# Fitting a helical minibinder to the sulfhydryl oxidase ALR

How does a pair of helices hold on to a surface that is mostly polar? This site on the FAD-linked sulfhydryl oxidase ALR offers a tyrosine and a leucine amid charged side chains, small polar residues and exposed loop backbone. Water already suits most of these groups, so a binder has to make up for the water it displaces.

The target sequence is: MPSHEEEDKPCRACTDFKTWAKQQKPKKITISPPNEPSLQKRKDCPLDKDELGRSTWGLLHSMASYYPEKPTTSQSQDMAKFFNIFAQFYPCEPCALDFQEDIKKNPPKTKSREELAKWLCERHNTVNIKLDKPVFDCSKVHERWLDGWSDGSCD

The 88-residue minibinder starts as: GLREFREQLAAAARERLDFEARARKRFRRRLAKRLAEGLTREDLAELVRLYRADLRQIAGIHRIAVRRAIEEFERDVAEARRTGRPLN

Folding the sequences together gives this model.
Amino acid sequence: MPSHEEEDKPCRACTDFKTWAKQQKPKKITISPPNEPSLQKRKDCPLDKDELGRSTWGLLHSMASYYPEKPTTSQSQDMAKFFNIFAQFYPCEPCALDFQEDIKKNPPKTKSREELAKWLCERHNTVNIKLDKPVFDCSKVHERWLDGWSDGSCD
Amino acid sequence: GLREFREQLAAAARERLDFEARARKRFRRRLAKRLAEGLTREDLAELVRLYRADLRQIAGIHRIAVRRAIEEFERDVAEARRTGRPLN
């Protein structure tokens, strides 16, 4: 478990960045709390449903964020195929069936990055509503998934 | 055909420039925040690492787009040979 400490200030008058970077001190080792092995869980375990869902939405939104603004016909067709295939294999049968039905009624909009990102955000909100979660403002989709919040809170 | 291939390469180049501009904006925003909070040497090294990682990812996305364009063009050539039709 890493911890961070303030170290000696960098030499600003010595400003060869390459030299400065090589002189970075290692992280200071923080003395761990008393060992309680019977109460600690590994971090390298199977994802539970909530973790899987969060990771999956993160992946899908990232793919949409990096999708071309002007895709080729082949790229557009392949992205639509991807979502249909993905819906068949998601390892939560009620979730997968629900998503399959939703995207049958609302086929992927793959003609541009903007259309795909908005479409995915709308599908995500359909799930949010079913789970009694807040609706996300889809006008902010690129701040959430690509650029980071403009107020710097991701930085 | 050939016209589509050229259009795909031009589009890939424009996308790369756009993502590189976004990566620079993100780097500048992060740097400005850390400067306001007291930039450390460790902070600067981390920001540069993140920026370089962004650029590597963007380069990879570009290579994928170019490879797909080449593969589609190669299929067009194979189809033209099979049917005797000229490339467009």

All structures and binding outcomes here are computed, and none has been measured in an experiment.

In the starting model, the binder's first helix runs past target residues E69, R113, L146, D147 and D155, while its second helix meets target Y66 and D78. Each variant makes one substitution in the parent, meaning the best design so far, and is compared with it.

## Q57M

What impact does Q57M have on binding strength? Predicted strength is about the same. On the second helix, binder Q57 only grazes target Y66, whereas methionine rests against it. A close approach between two positive residues, binder R14 and target K70, also disappears. Both changes look favorable, yet they bring no clear gain, and the parent keeps its glutamine.

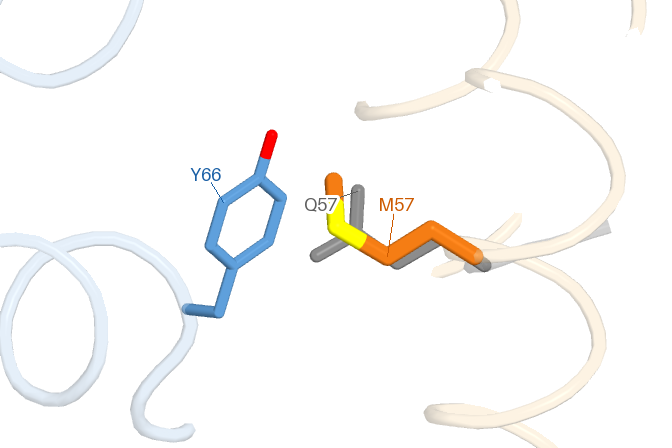
Q57M beside target Y66, with the old side chain in gray, the new one in orange and the target in blue. In every panel, a dashed line is a polar contact in that particular model; the text goes by what most predictions agree on, which may be fewer bonds.

## A45G

Does A45G damage the interface? No, binding is predicted to hold, though with some doubt. Binder A45, on the second helix, has no lasting contact with the target. Glycine tends to loosen helices, but this variant cannot be placed reliably on the target, so its contacts are unknown. Alanine stays.

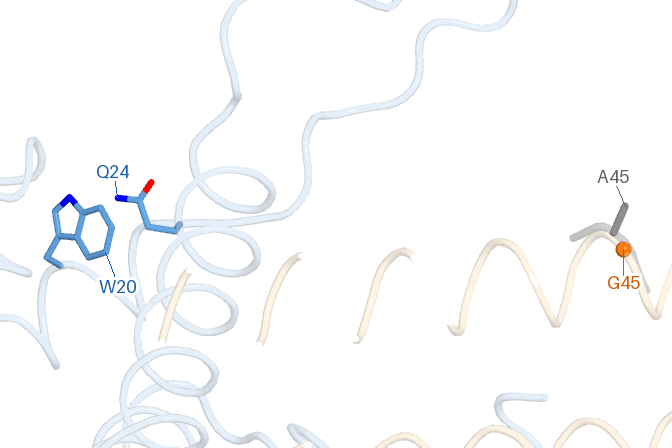
A45G, shown with target W20 and Q24.

## L44I

Would L44I strengthen the binder's grip? No, modelled binding stays roughly where it was. Neither leucine nor isoleucine engages the target consistently from this second-helix position. A hydrogen bond appears elsewhere, between binder R75 and target S74, but the variant does not displace the parent.

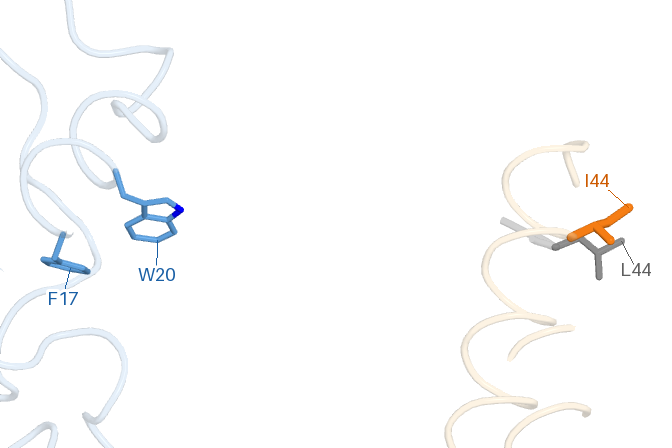
L44I, shown with target F17 and W20.

## R22S

What is R22S likely to do to binding? It is predicted to diminish it. Binder R22, on the first helix, lies against target L146 and forms a salt bridge with D147, although it also sits near the target's positive R113. Serine is short and uncharged, so it probably gives up both useful contacts. That remains an inference, since the variant has no dependable bound structure. R22 is retained.

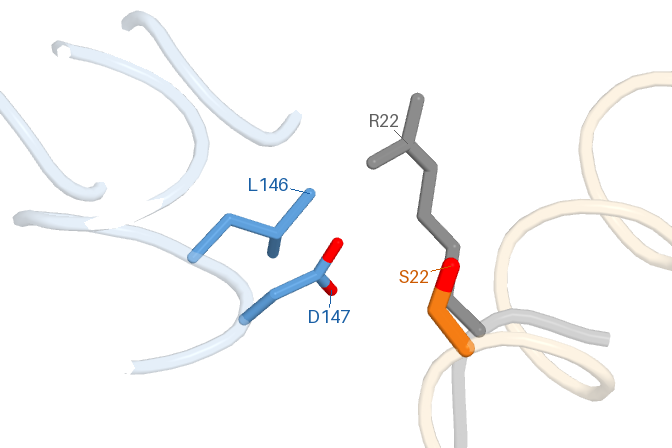
R22S, shown with target L146 and D147.

## L44M

What happens to binding if L44M is introduced? Computed binding stays put. Methionine is longer and more flexible than leucine, but it too finds no steady partner on the target. Binder position 44 appears to tolerate several hydrophobic shapes, and the parent is unchanged.

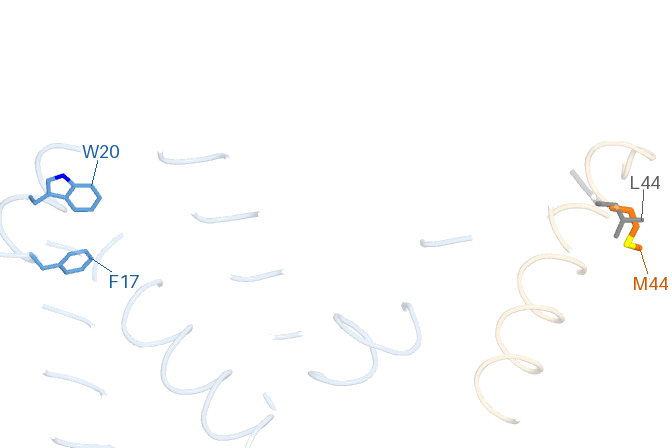
L44M, shown with target F17 and W20.

## E15D

How would E15D change the interaction with the target? It is predicted to strengthen it greatly. At this first-helix position, either acid forms a hydrogen bond to the backbone of target E69 and a salt bridge with target R113. Aspartate, however, is one methylene shorter, and the binder shifts on the target.

In the new arrangement, binder A11 meets target K70 and binder Q57 settles against target Y66, while binder F19 trades target L146 for R113. A plausible reading is that making the same polar bonds on a shorter tether seats the surrounding residues better. E15D is carried forward.

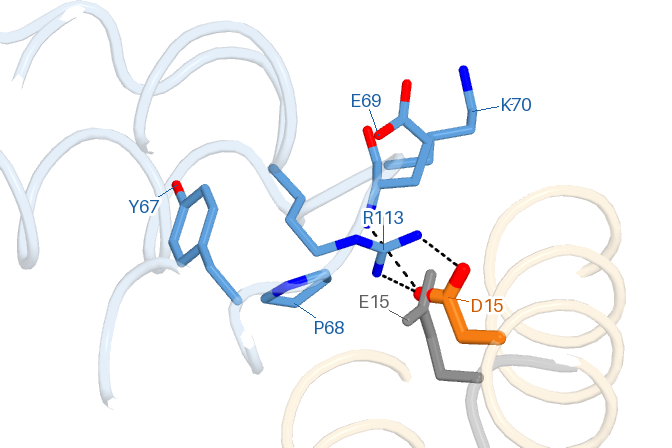
E15D, shown with target Y67, P68, E69, K70 and R113.

## R68Q

How does R68Q affect binding strength? Predicted strength is essentially unaffected. In the parent, R68 on the second helix donates a hydrogen bond to target S74, leans on Q75 and pairs with the charge of D78. Glutamine keeps only the Q75 contact. The arginine's polar bonds may be worth little overall, perhaps because water competes for them. The parent stays as it is.

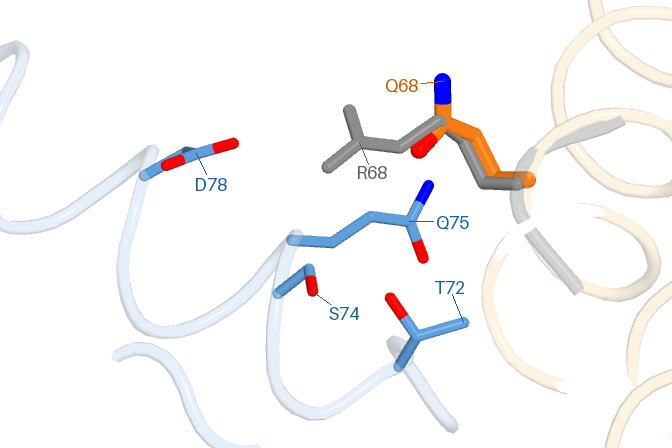
R68Q, shown with target T72, S74, Q75 and D78.

## E72L

Does E72L harm the interface? Yes, binding is expected to suffer. Glutamate and leucine both touch target T72 from the second helix, so the visible differences lie elsewhere. Binder D18 gains a salt bridge with target R113, but binder A11 and R29 lose their packing with target K70 and D155, respectively. The hydrogen bond from binder R75 to target S74 also goes. These scattered losses suggest a disturbed fit, and E72 is kept.

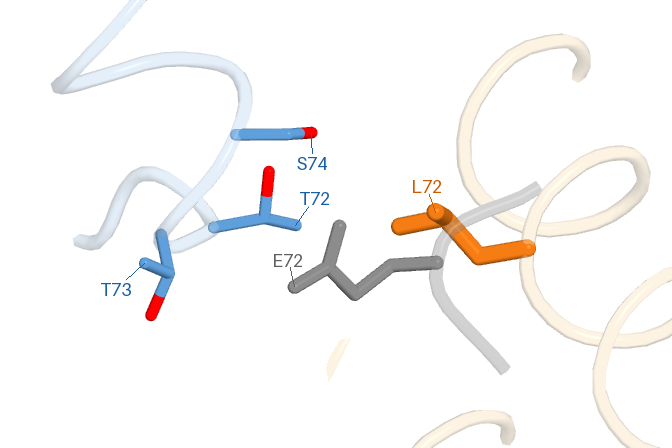
E72L, shown with target T72, T73 and S74.

## Q8N

Would Q8N tighten the hold on the target? No, predicted binding is about level. Binder Q8, early in the first helix, rests on target T72, which the shorter asparagine hardly reaches. That contact seems to contribute little, and the substitution is not adopted.

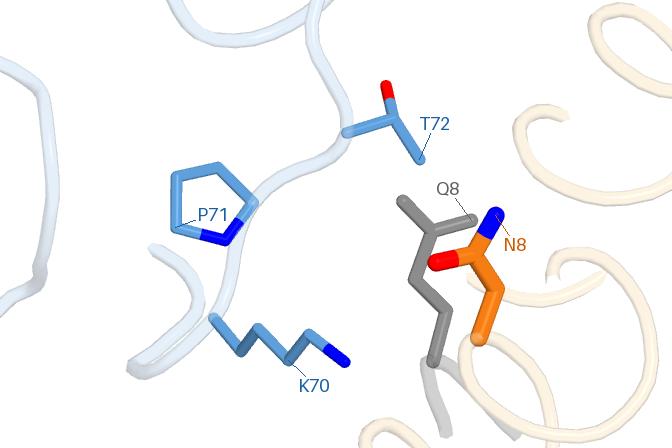
Q8N, shown with target K70, P71 and T72.

## A11L

What should we expect A11L to do to binding? The prediction is weaker binding. Leucine contacts target K70 from the first helix, just as alanine does. Binder D18 gains a salt bridge with target R113, but binder R68 and R75 both lose their hydrogen bonds to target S74. Extra bulk here may nudge the second helix out of position. The parent keeps A11.

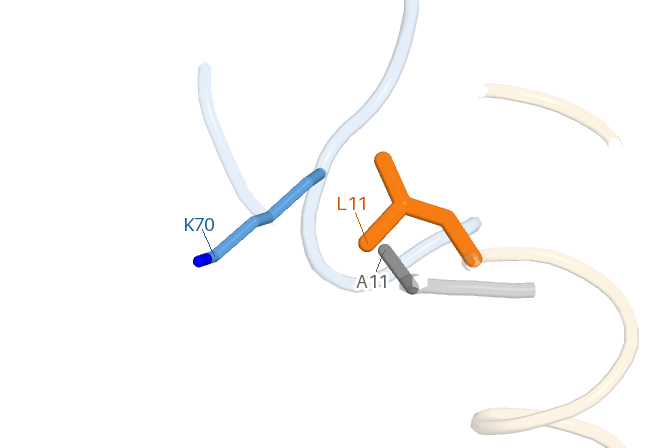
A11L, shown with target K70.

## R68A

If R68A goes in, what happens to binding? Computed binding increases. Alanine gives up the hydrogen bond to target S74 and the salt bridge with D78, but still touches Q75. One helical turn away, binder E72 gains a hydrogen bond to the backbone of target T73.

Glutamine sheds the same polar bonds with no benefit, so removing the charge is unlikely to be the whole explanation. Alanine's small size may let the second helix sit more snugly, and its preference for helices may help too. R68A joins E15D in the parent.

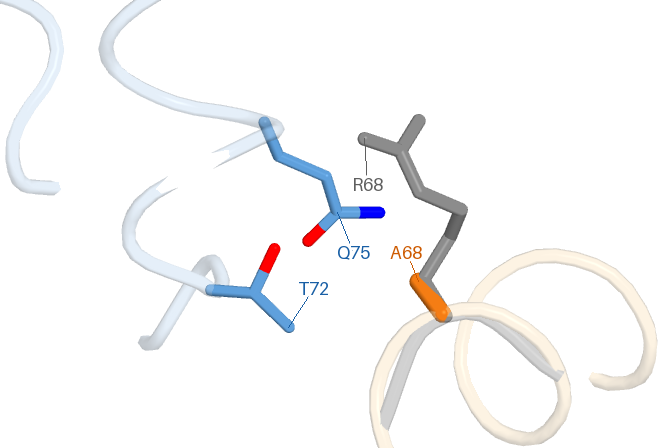
R68A, shown with target T72 and Q75, with the old binder laid onto the new pose.

## R29Q

How would R29Q alter the interaction? It would weaken it, according to the prediction. Binder R29, on the first helix, makes a hydrogen bond to the backbone of target D147, lies along S150, G152 and D155, and forms a salt bridge with D155. Glutamine merely brushes D155. Binder F19 and R22 also lose their packing with target R113 and D147, respectively. Arginine's reach and charge both appear to suit this acidic stretch, and R29 stays.

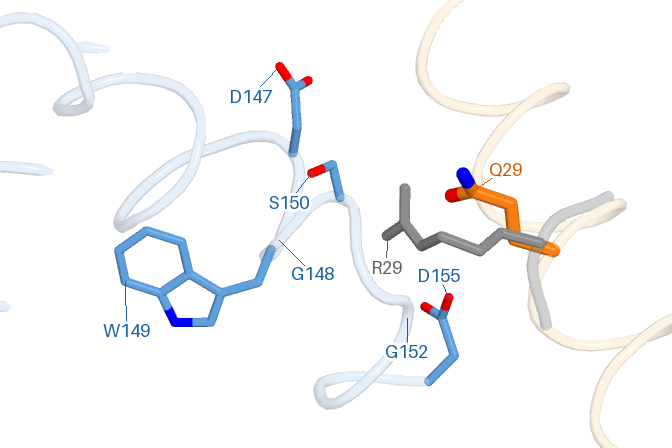
R29Q, shown with target D147, G148, W149, S150, G152 and D155.

## Q57M

What is the impact of Q57M on the current parent's binding strength? Predicted strength increases. As before, a glancing glutamine contact with target Y66 becomes firmer packing, while this time binder R29 slips off target G152. Methionine's flexible, sulfur-containing side chain is a good chemical match for an aromatic ring.

The same substitution is neutral in the starting design. With E15D/R68A present, the binder may sit where it can profit from the methionine, though the contacts do not reveal which of the two matters. Q57M is carried forward.

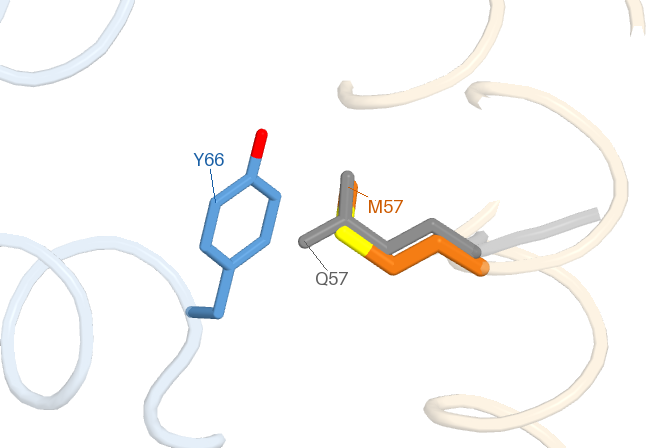
Q57M, shown with target Y66.

## A68H

Is A68H damaging to the interface? Yes, modelled binding suffers. Histidine touches target Q75 as alanine does, so the contacts alone do not explain the result. Alanine also outperforms arginine, which is level with glutamine, and together these comparisons suggest a preference for a small side chain. A68 remains.

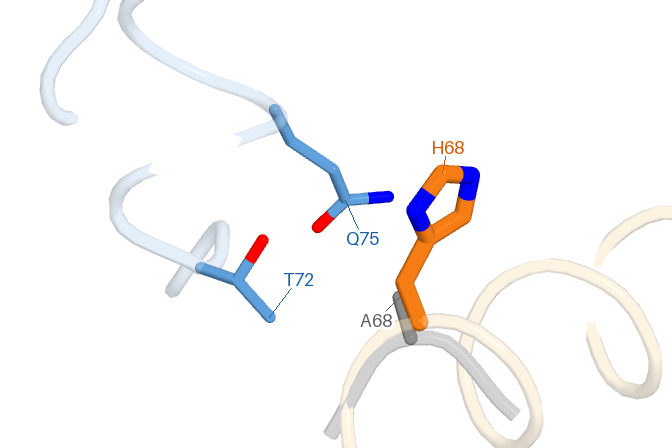
A68H, shown with target T72 and Q75.

## I61M

Would I61M give a firmer grip? No, it weakens the predicted grip. Binder position 61 is one turn from M57 on the second helix, and both isoleucine and methionine lie against target Y66. Binder F19 also regains contact with target L146, so no lost contact accounts for the decline. The stiffer, branched isoleucine may simply fit better, and it is retained.

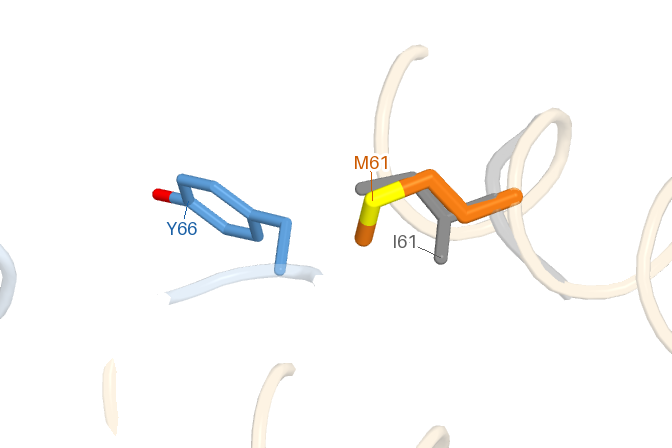
I61M, shown with target Y66.

## D15E

What is the likely effect of D15E on binding? It is expected to diminish it. Glutamate preserves the hydrogen bond to the backbone of target E69 and the salt bridge with R113, and adds packing against P68, E69 and R113. However, its negative charge now lies near that of E69, and binder F19 moves from target R113 back to L146. This mirrors E15D and supports the idea that the shorter acid positions the binder better. D15 stays.

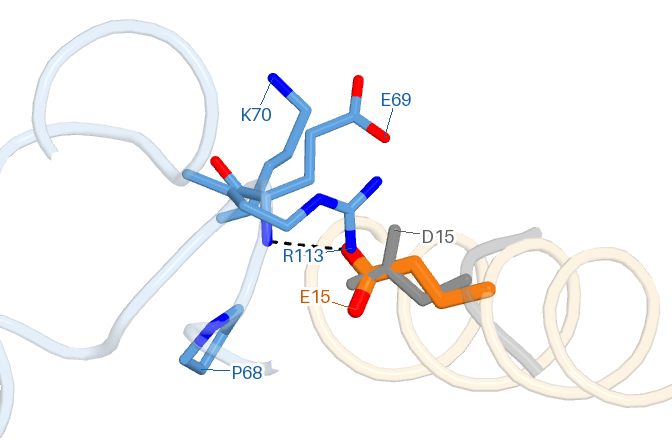
D15E, shown with target P68, E69, K70 and R113.

## E15D/Q57M/R68A

The best design overall carries E15D/Q57M/R68A. Its predicted binding is far better than that of the starting design, and its interface is modelled with confidence.

Its sequence is: GLREFREQLAAAARDRLDFEARARKRFRRRLAKRLAEGLTREDLAELVRLYRADLRMIAGIHRIAVRAAIEEFERDVAEARRTGRPLN

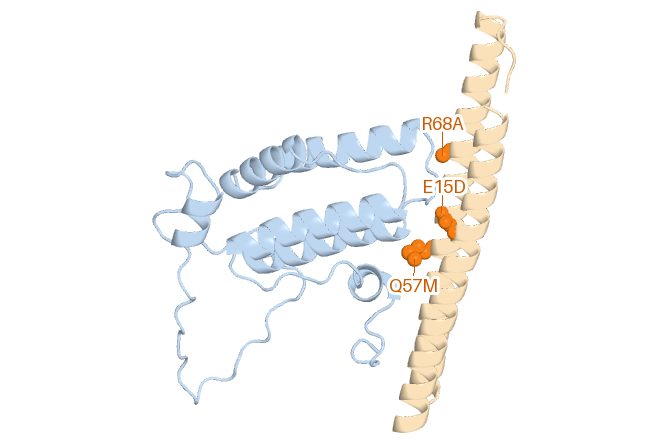
The whole final complex, with the target in pale blue, the binder in pale orange and the side chains of E15D/Q57M/R68A as orange spheres.

## What this target wants from a binder

On the first helix, the predictions favor charges with a suitable reach. Binder position 15 does best with a short acid that links the backbone of target E69 to R113, with binder F19 resting on target Y66 and R113. Positions 22 and 29 favor arginines, which pair with target D147 and D155. Binder R26, R30 and K33 line the same stretch, though no variant tests them.

On the second helix, the predictions favor hydrophobic cover for target Y66, with isoleucine at 61 and, once D15 and A68 are present, methionine at 57. Alanine is preferred at 68, facing target Q75. Glutamate at 72 bonds to the backbone of target T73, while binder R75 reaches target S74.

The changes to avoid are lengthening the acid at 15, swapping the arginine at 22 or 29 for a shorter neutral residue, and placing leucine at 11 or 72, methionine at 61 or histidine at 68. A longer list of contacts is a poor guide on its own, since at both 15 and 68 the predictions favor a smaller side chain that touches less of the target.